The target is the potassium binding protein Kbp from Enterobacteriaceae.

Target sequence: MGNIAGISSVDDQVKTTTPAAESQFYTVKSGDTLSAISKQVYGNANLYNKIFEANKPMLKSPEKIYPGQVLRIPEE

Starting antibody Fv, numbered sequentially along each chain: VH: QVQLQESGAGLVKPSETLSLTCGVAGGGGGYVVDSWIRQPPGKGLEWIGEIDDDGDTAYNPSLKSRVTISVDTSKSQFSLKLSSVTAADTAVYYCARQEERGRRLVGFTYWGQGTLVTVSS VL: DIQMTQSPSILSASVGDRVTITCRASQSISKSLAWYQQKPGKAPTLVIYDASILQSGVPSRFSGTESGTEFTLTISSLQPDDFATYYCQQYYDTPLTFGQGTKLEIK

Predicted complex (target, then binder):
């Protein structure tokens, strides 16, 4: 599943199908770390690998996150 | 560079509150998470809980009803209170710090020397 | 809660031996796994973090690997200073949990 959510979201009007379970998304800001993002979105900085695993293969390692990346935030 | 040191009473009576303080010397401006960890004599390690710079805590569910961890940033200290102690709470108590490496938290990079707390009448 | 099952409980070995200690997580923990060394009367010290990254100052004879939920600490040529108790620990989710320990003894 890709982490660039906006690219393929063109056709929400066609049918009444039940949407997939909603994911939260987070846009990486300057100075962010995965632990800081994890603290912000989960209240727990140690959960950062849940975010990392949900965003492979776009993320190659936990330290390689860059401003503007859109990360999928899985349920805790 | 970072040094942690536990302090507090080494003997606590049953049903009373165990109270420890960890003093932190050194350290940078990076994000850290500090924990209390205990080890009964001759046994393994048990994580008690954690606190970060903002005062956000998480506790081991097995101890949560009896644990309070707090931070005093002005004194570079954080503390543990464990209420209603029994002999089962006799252990060496460590404070320990997680720091970021490569923009994420890693394991406990710094440990205090540990302090034995005995729960006895 | 994530259980960490460590084996063996006691390992007897001689100086120069290649030794391995294993740790199995009860679920996926990604690479959020540390190894600690503890000598009697002392605090644990970090050996490996992120499953395979050697802590600064730790001799290169120590290495860590992972496969799925199984993690291995290897000492390629055991030295006298390496006799100690070793613990694995996951930091993937709270509560943070340790393996029960492996006492590495001189044969």
């Amino acid at each position: 599943m890709g982490n660039i959510a906006g690219i393929s979201s063109v056709d929400d009007q066609v049918k009444t199908t039940t949407p997939a379970a909603e994911s939260q998304f987070y846009t990486v800001k300057s100075g962010d770390t995965l632990s800081a993002i994890s603290k912000q979105v989960y209240g727990n900085a140690n959960l950062y690998n849940k975010i990392f695993e949900a965003n492979k293969p776009m993320l190659k390692s936990p330290e390689k996150i860059y401003p503007g990346q859109v990360l999928r935030i899985p349920e805790e | 560079q970072v040094q942690l040191q536990e302090s507090g009473a080494g003997l606590v009576k049953p049903s009373e509150t165990l109270s420890l303080t960890c003093g932190v010397a050194g350290g940078g401006g990076g994000y850290v998470v500090d924990s209390w960890i205990r080890q009964p004599p001759g046994k393994g390690l048990e994580w008690i809980g954690e606190i970060d710079d903002d005062g956000d805590t998480a506790y081991n569910p097995s101890l949560k009803s009896r644990v309070t961890i707090s931070v005093d940033t002005s004194k570079s200290q954080f503390s543990l209170k464990l209420s209603s102690v029994t002999a089962a709470d006799t252990a060496v108590y460590y404070c320990a710090r997680q720091e970021e490496r490569g923009r994420r938290l890693v394991g406990f990079t710094y440990w205090g020397q540990g302090t034995l707390v005995t729960v006895s009448s | 809660d994530i259980q960490m099952t460590q084996s063996p409980s006691i390992l007897s070995a001689s100086v120069g031996d290649r030794v391995t200690i294993t740790c199995r997580a009860s679920q996926s923990i990604s690479k959020s796994l540390a190894w600690y060394q503890q000598k009697p009367g002392k605090a644990p010290t970090l050996v490996i973090y992120d499953a395979s990254i050697l802590q600064s100052g730790v001799p290169s004879r120590f290495s860590g690997t992972e496969s799925g939920t199984e993690f291995t600490l290897t000492i390629s040529s055991l030295q006298p200073d390496d006799f100690a108790t070793y613990y694995c620990q996951q930091y993937y989710d709270t509560p943070l949990t340790f393996g029960q320990g492996t006492k590495l003894e001189i044969k």

All structures and outcomes are computational predictions, and none is confirmed by experiment.

## Design 1

Heavy-chain Gly102Arg replaces a CDR-H3 glycine that grazes Kbp Pro62 and Glu63. With this substitution, predicted affinity rises sharply, and the design becomes the parent. The arginine only brushes Kbp Glu63, so direct contacts do not explain the gain, although charge attraction or reduced loop flexibility may contribute.

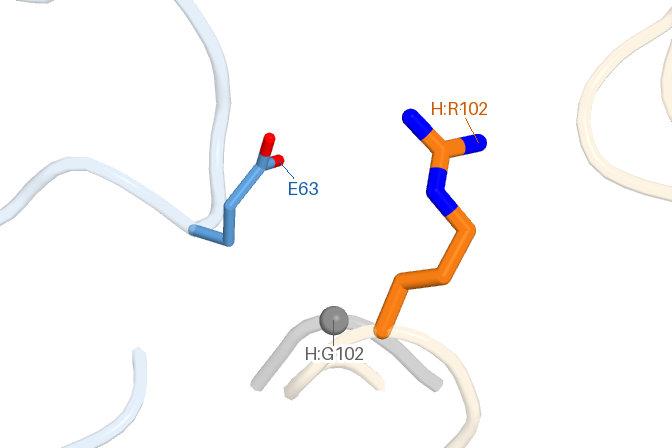
Heavy-chain Gly102Arg near Kbp Glu63, with the old residue gray, the new one orange and target residues blue. Each close-up shows one of several predicted models, with close polar atoms joined by dashes; only those that persist from model to model count as bonds in the text.

## Design 2

Light-chain Tyr92Glu replaces a CDR-L3 ring that rests against Kbp Asn49 and Lys50. The complex is expected to form far less readily, and the parent is kept. The glutamate cannot be placed reliably, so lost aromatic packing is only a possible cause.

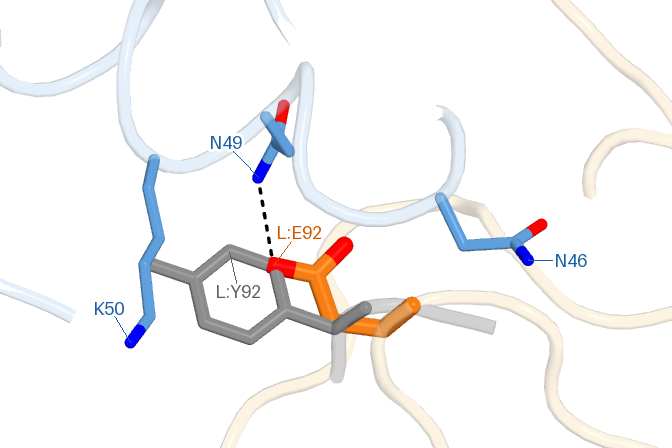
Light-chain Tyr92Glu with Kbp Asn46, Asn49 and Lys50.

## Design 3

Light-chain Ser30Tyr/Tyr92Ser changes the same tyrosine and a CDR-L1 serine that touches Kbp Asn49 and hydrogen-bonds to Glu53. The pair renders the binder less potent in the prediction and is dropped. Light-chain Tyr30 reaches Kbp Phe52, Ser61 and Pro62, while light-chain Ser92 hydrogen-bonds to Kbp Asn49. Losing the ring at position 92 may again be costly, but its effect is not isolated here.

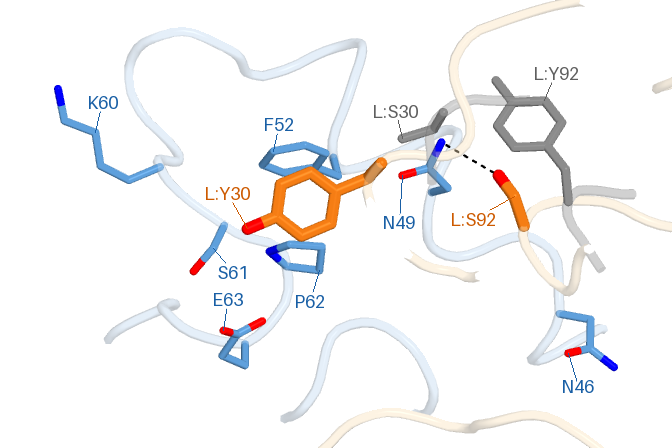
Light-chain Ser30Tyr/Tyr92Ser with Kbp Asn49, Phe52, Ser61 and Pro62.

## Design 4

Heavy-chain Tyr31Val shrinks a CDR-H1 residue lying against Kbp Lys39 and Ala45. Following the substitution, modelled binding is enhanced, and this design becomes the parent. The valine contacts Kbp Ala36, and heavy-chain Asp53 gains a salt bridge to Kbp Lys39 as heavy-chain Asp56 loses one. The smaller side chain may let the lysine settle more favorably among the CDR-H2 aspartates.

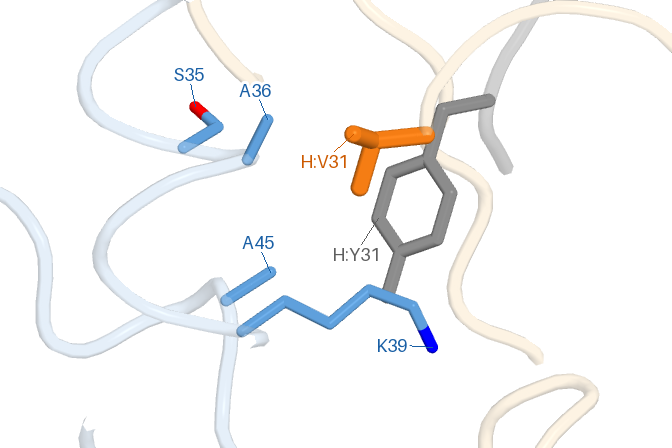
Heavy-chain Tyr31Val with Kbp Ser35, Ala36, Lys39 and Ala45.

## Design 5

Heavy-chain Gln98Tyr replaces a CDR-H3 glutamine that hydrogen-bonds to Kbp Asn46. The computed outcome is a strongly destabilized complex, so the glutamine stays. Tyrosine keeps the hydrogen bond, but heavy-chain Arg102 loses a salt bridge it makes to Kbp Glu63 in the parent, and heavy-chain Arg104 loses its packing against Kbp Tyr48. The bulky ring may displace the rest of the loop.

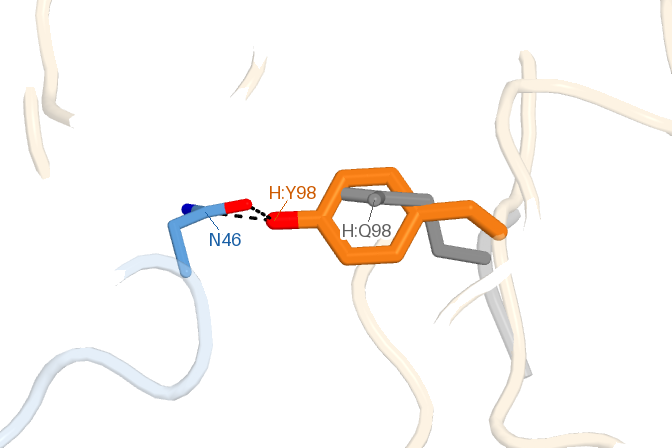
Heavy-chain Gln98Tyr with Kbp Asn46.

## Design 6

Heavy-chain Asp52Gln/Arg103Met replaces a CDR-H2 aspartate paired with Kbp Lys39 and a CDR-H3 arginine that hydrogen-bonds to the backbone of Kbp Asp32 and Glu63. The change is about neutral for predicted binding and is not retained. The glutamine hydrogen-bonds to the backbone of Kbp Gly43 and Ala45, and the methionine lies against Kbp Thr33 and Glu63. These contacts may offset the lost polar interactions.

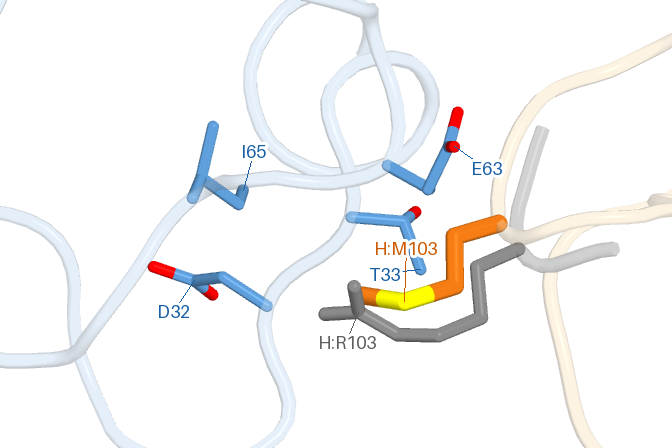
Heavy-chain Arg103Met with Kbp Asp32, Thr33, Glu63 and Ile65.

## Design 7

Heavy-chain Glu50Phe/Leu105Phe alters CDR-H2 and CDR-H3. The glutamate hydrogen-bonds to Kbp Asn46, while the leucine touches Kbp Ala45, Asn46 and Tyr48 and bonds through its backbone to Ser35 and Tyr48. With both substitutions, predicted affinity falls, and the parent stands. Both rings find packing partners, but these positions lose their hydrogen bonds to Kbp Asn46 and Ser35, and salt bridges from heavy-chain Asp52 and Arg102 disappear. Crowding by either ring could be responsible.

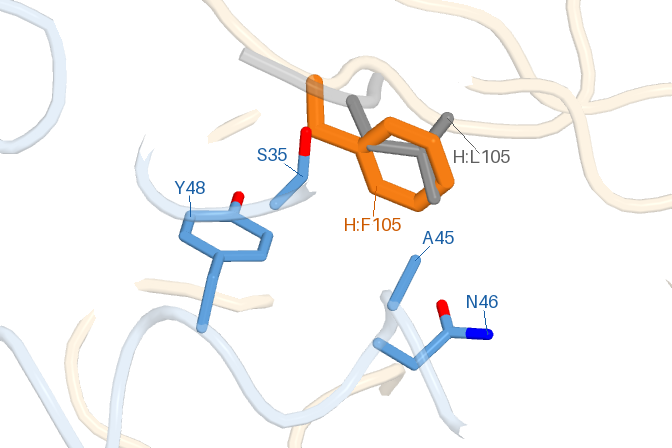
Heavy-chain Leu105Phe with Kbp Ser35, Ala45, Asn46 and Tyr48.

## Design 8

Light-chain Thr94His replaces a CDR-L3 threonine that hydrogen-bonds to Kbp Asn44 and touches Asn46. The complex is expected to form about as readily, and the parent is unchanged. Histidine preserves the bond to Kbp Asn44. New contacts from light-chain Ser30 may balance the lost bond between heavy-chain Glu50 and Kbp Asn46.

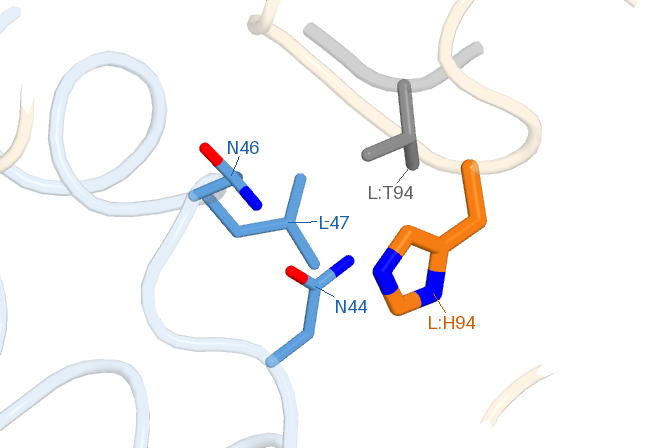
Light-chain Thr94His with Kbp Asn44, Asn46 and Leu47.

## Design 9

Heavy-chain Asp53Asn/Arg103Trp replaces an aspartate paired with Kbp Lys39 and the arginine bonded to the backbone of Kbp Asp32 and Glu63. The pair renders the binder less potent in the model and is set aside. The asparagine scarcely reaches the lysine, and the tryptophan rests on Kbp Thr33. Loss of the salt bridge, the backbone bonds or both probably accounts for the decline.

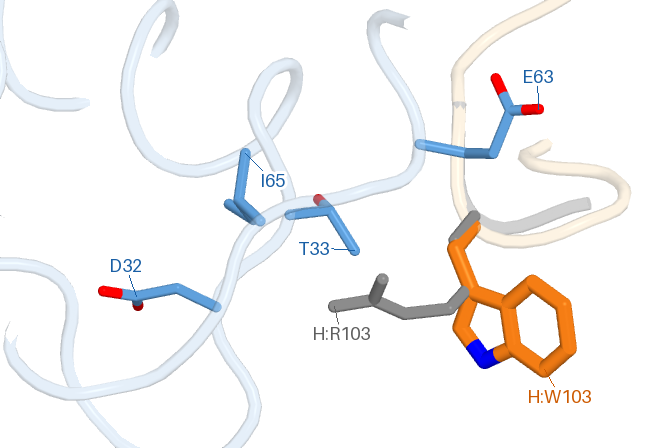
Heavy-chain Arg103Trp with Kbp Asp32, Thr33, Glu63 and Ile65.

## Design 10

Heavy-chain Leu105Gln replaces the leucine seated against Kbp Ala45, Asn46 and Tyr48. Following the substitution, predicted binding is greatly reduced, and leucine is retained. Glutamine keeps the backbone hydrogen bonds and similar packing, so the contacts explain little. Burying a polar amide in place of a hydrocarbon may carry a desolvation cost.

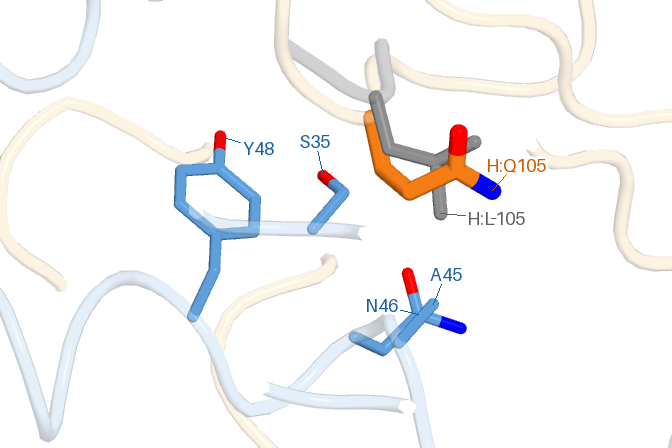
Heavy-chain Leu105Gln with Kbp Ser35, Ala45, Asn46 and Tyr48.

## Design 11

Light-chain Thr94Leu/Leu96Phe changes CDR-L3 residues that both touch Kbp Asn46, with the threonine also bonded to Kbp Asn44. The computed outcome is a more stable complex, and this design becomes the parent. Light-chain Leu94 trades the hydrogen bond for contact with Kbp Leu47, light-chain Phe96 lies against Kbp Asn46, and heavy-chain Glu50 gains a bond to Kbp Asn44. Added nonpolar packing is a plausible cause, though neither substitution can be credited alone.

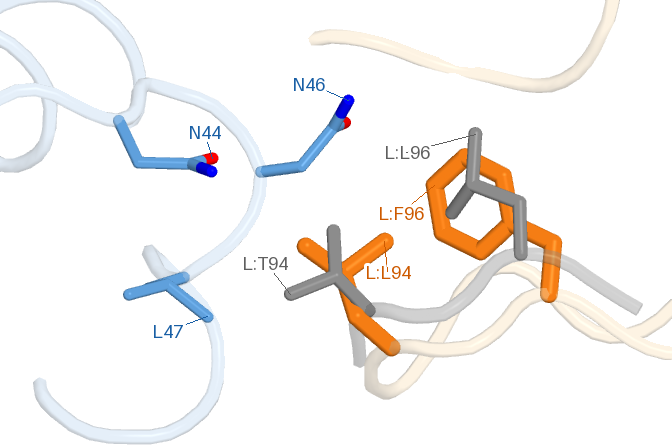
Light-chain Thr94Leu/Leu96Phe with Kbp Asn44, Asn46 and Leu47.

## Design 12

Heavy-chain Asp53Leu/Arg102Met replaces residues that form salt bridges with Kbp Lys39 and Glu63, respectively. The change is roughly neutral for modelled binding and is not carried forward. The leucine makes no stable contact and the methionine only skims Kbp Glu63, but heavy-chain Asp56 pairs with Kbp Lys39 and may compensate. This suggests that charge at heavy-chain position 102 is dispensable.

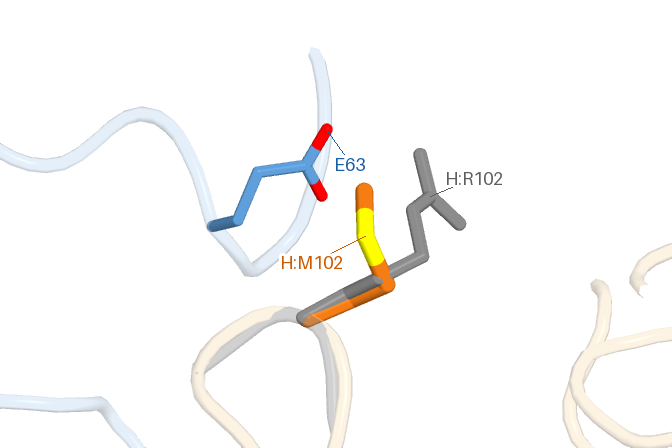
Heavy-chain Arg102Met with Kbp Glu63.

## Design 13

Heavy-chain Leu105Pro replaces a leucine that now touches Kbp Ser35 and Ala45 and bonds through its backbone to Ser35 and Tyr48. With proline, predicted affinity falls steeply, and the parent is kept. The bond to Kbp Tyr48 survives, but the bond to Ser35 and the packing against Ala45 do not. Proline's missing amide hydrogen and rigid ring are likely contributors.

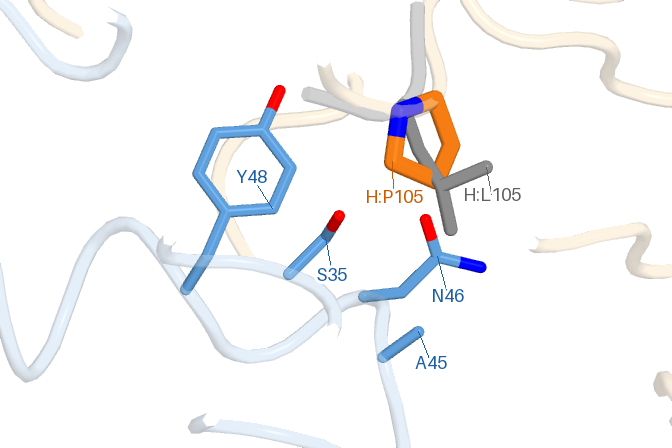
Heavy-chain Leu105Pro with Kbp Ser35, Ala45, Asn46 and Tyr48.

## Design 14

Heavy-chain Asp52Tyr replaces an aspartate paired with Kbp Lys39. The complex is expected to form far less readily, so the aspartate stays. Tyrosine contacts Kbp Lys39 and Ala45, but heavy-chain Asp53 also loses its salt bridge, and heavy-chain Glu50 loses its bonds to Kbp Asn44 and Asn46. Since neutral glutamine is tolerated here in Design 6, albeit alongside another substitution, bulk may matter more than lost charge.

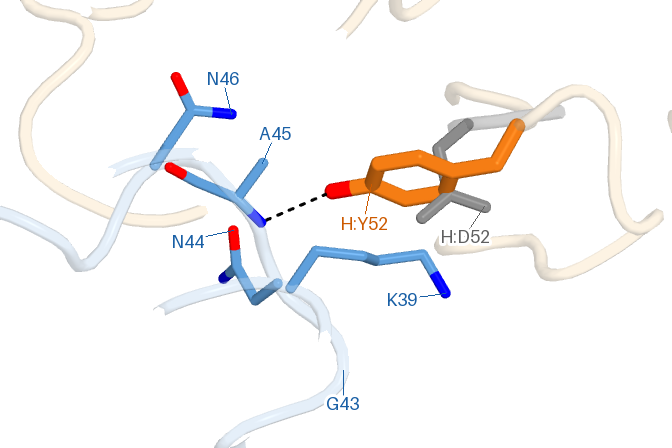
Heavy-chain Asp52Tyr with Kbp Lys39, Gly43, Asn44, Ala45 and Asn46.

## Design 15

Heavy-chain Glu50Asn shortens the residue that hydrogen-bonds to Kbp Asn44 and Asn46. It is predicted to leave the binder about as potent, and the parent stands. The asparagine makes only marginal contact with Kbp Asn46, and light-chain Leu94 loses its packing against Kbp Leu47. These interactions may therefore contribute little on balance.

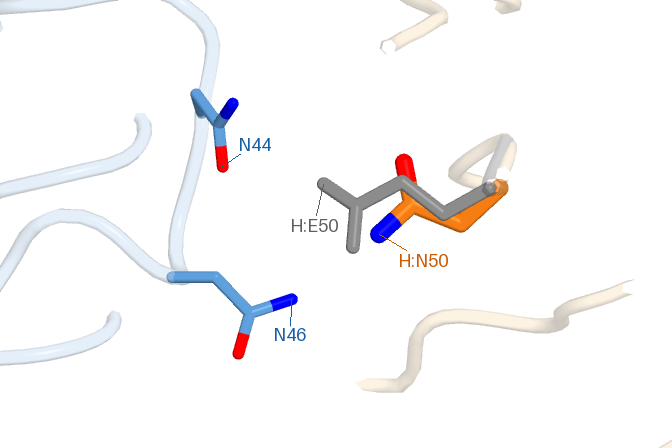
Heavy-chain Glu50Asn with Kbp Asn44 and Asn46.

## What the predictions favor

Design 11 ranks best overall, with predicted binding far above that of the starting Fv. It carries heavy-chain Tyr31Val/Gly102Arg and light-chain Thr94Leu/Leu96Phe.

Its sequence: VH: QVQLQESGAGLVKPSETLSLTCGVAGGGGGVVVDSWIRQPPGKGLEWIGEIDDDGDTAYNPSLKSRVTISVDTSKSQFSLKLSSVTAADTAVYYCARQEERRRRLVGFTYWGQGTLVTVSS VL: DIQMTQSPSILSASVGDRVTITCRASQSISKSLAWYQQKPGKAPTLVIYDASILQSGVPSRFSGTESGTEFTLTISSLQPDDFATYYCQQYYDLPFTFGQGTKLEIK

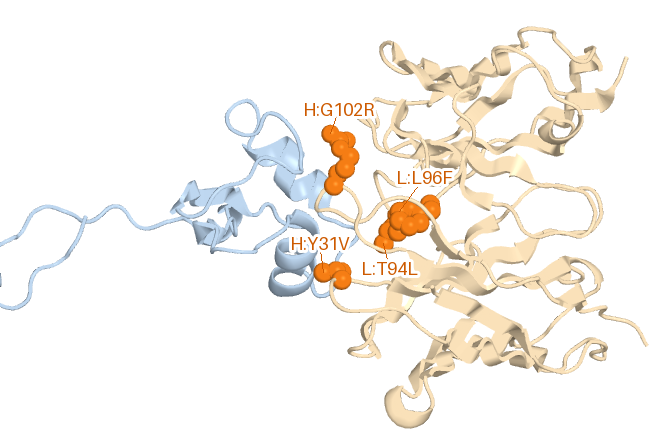
The whole complex, with Kbp pale blue, the binder pale orange and side chains that differ from the start as orange spheres.

In the heavy chain, the predictions favor leucine at 105, with its backbone free to bond to Kbp Ser35 and Tyr48, and glutamine at 98 facing Kbp Asn46. Arginine is strongly preferred to glycine at 102, although its charge may not be the reason. Around Kbp Lys39, they favor a compact valine at heavy-chain 31 and a cluster of CDR-H2 aspartates whose members appear partly interchangeable.

In the light chain, they favor tyrosine at 92 against Kbp Asn49, and leucine at 94 together with phenylalanine at 96 beside Kbp Leu47 and Asn46.

The substitutions they most clearly disfavor are a bulky tyrosine at heavy-chain 52 or 98, a polar glutamine or a proline at heavy-chain 105, and an acidic glutamate at light-chain 92.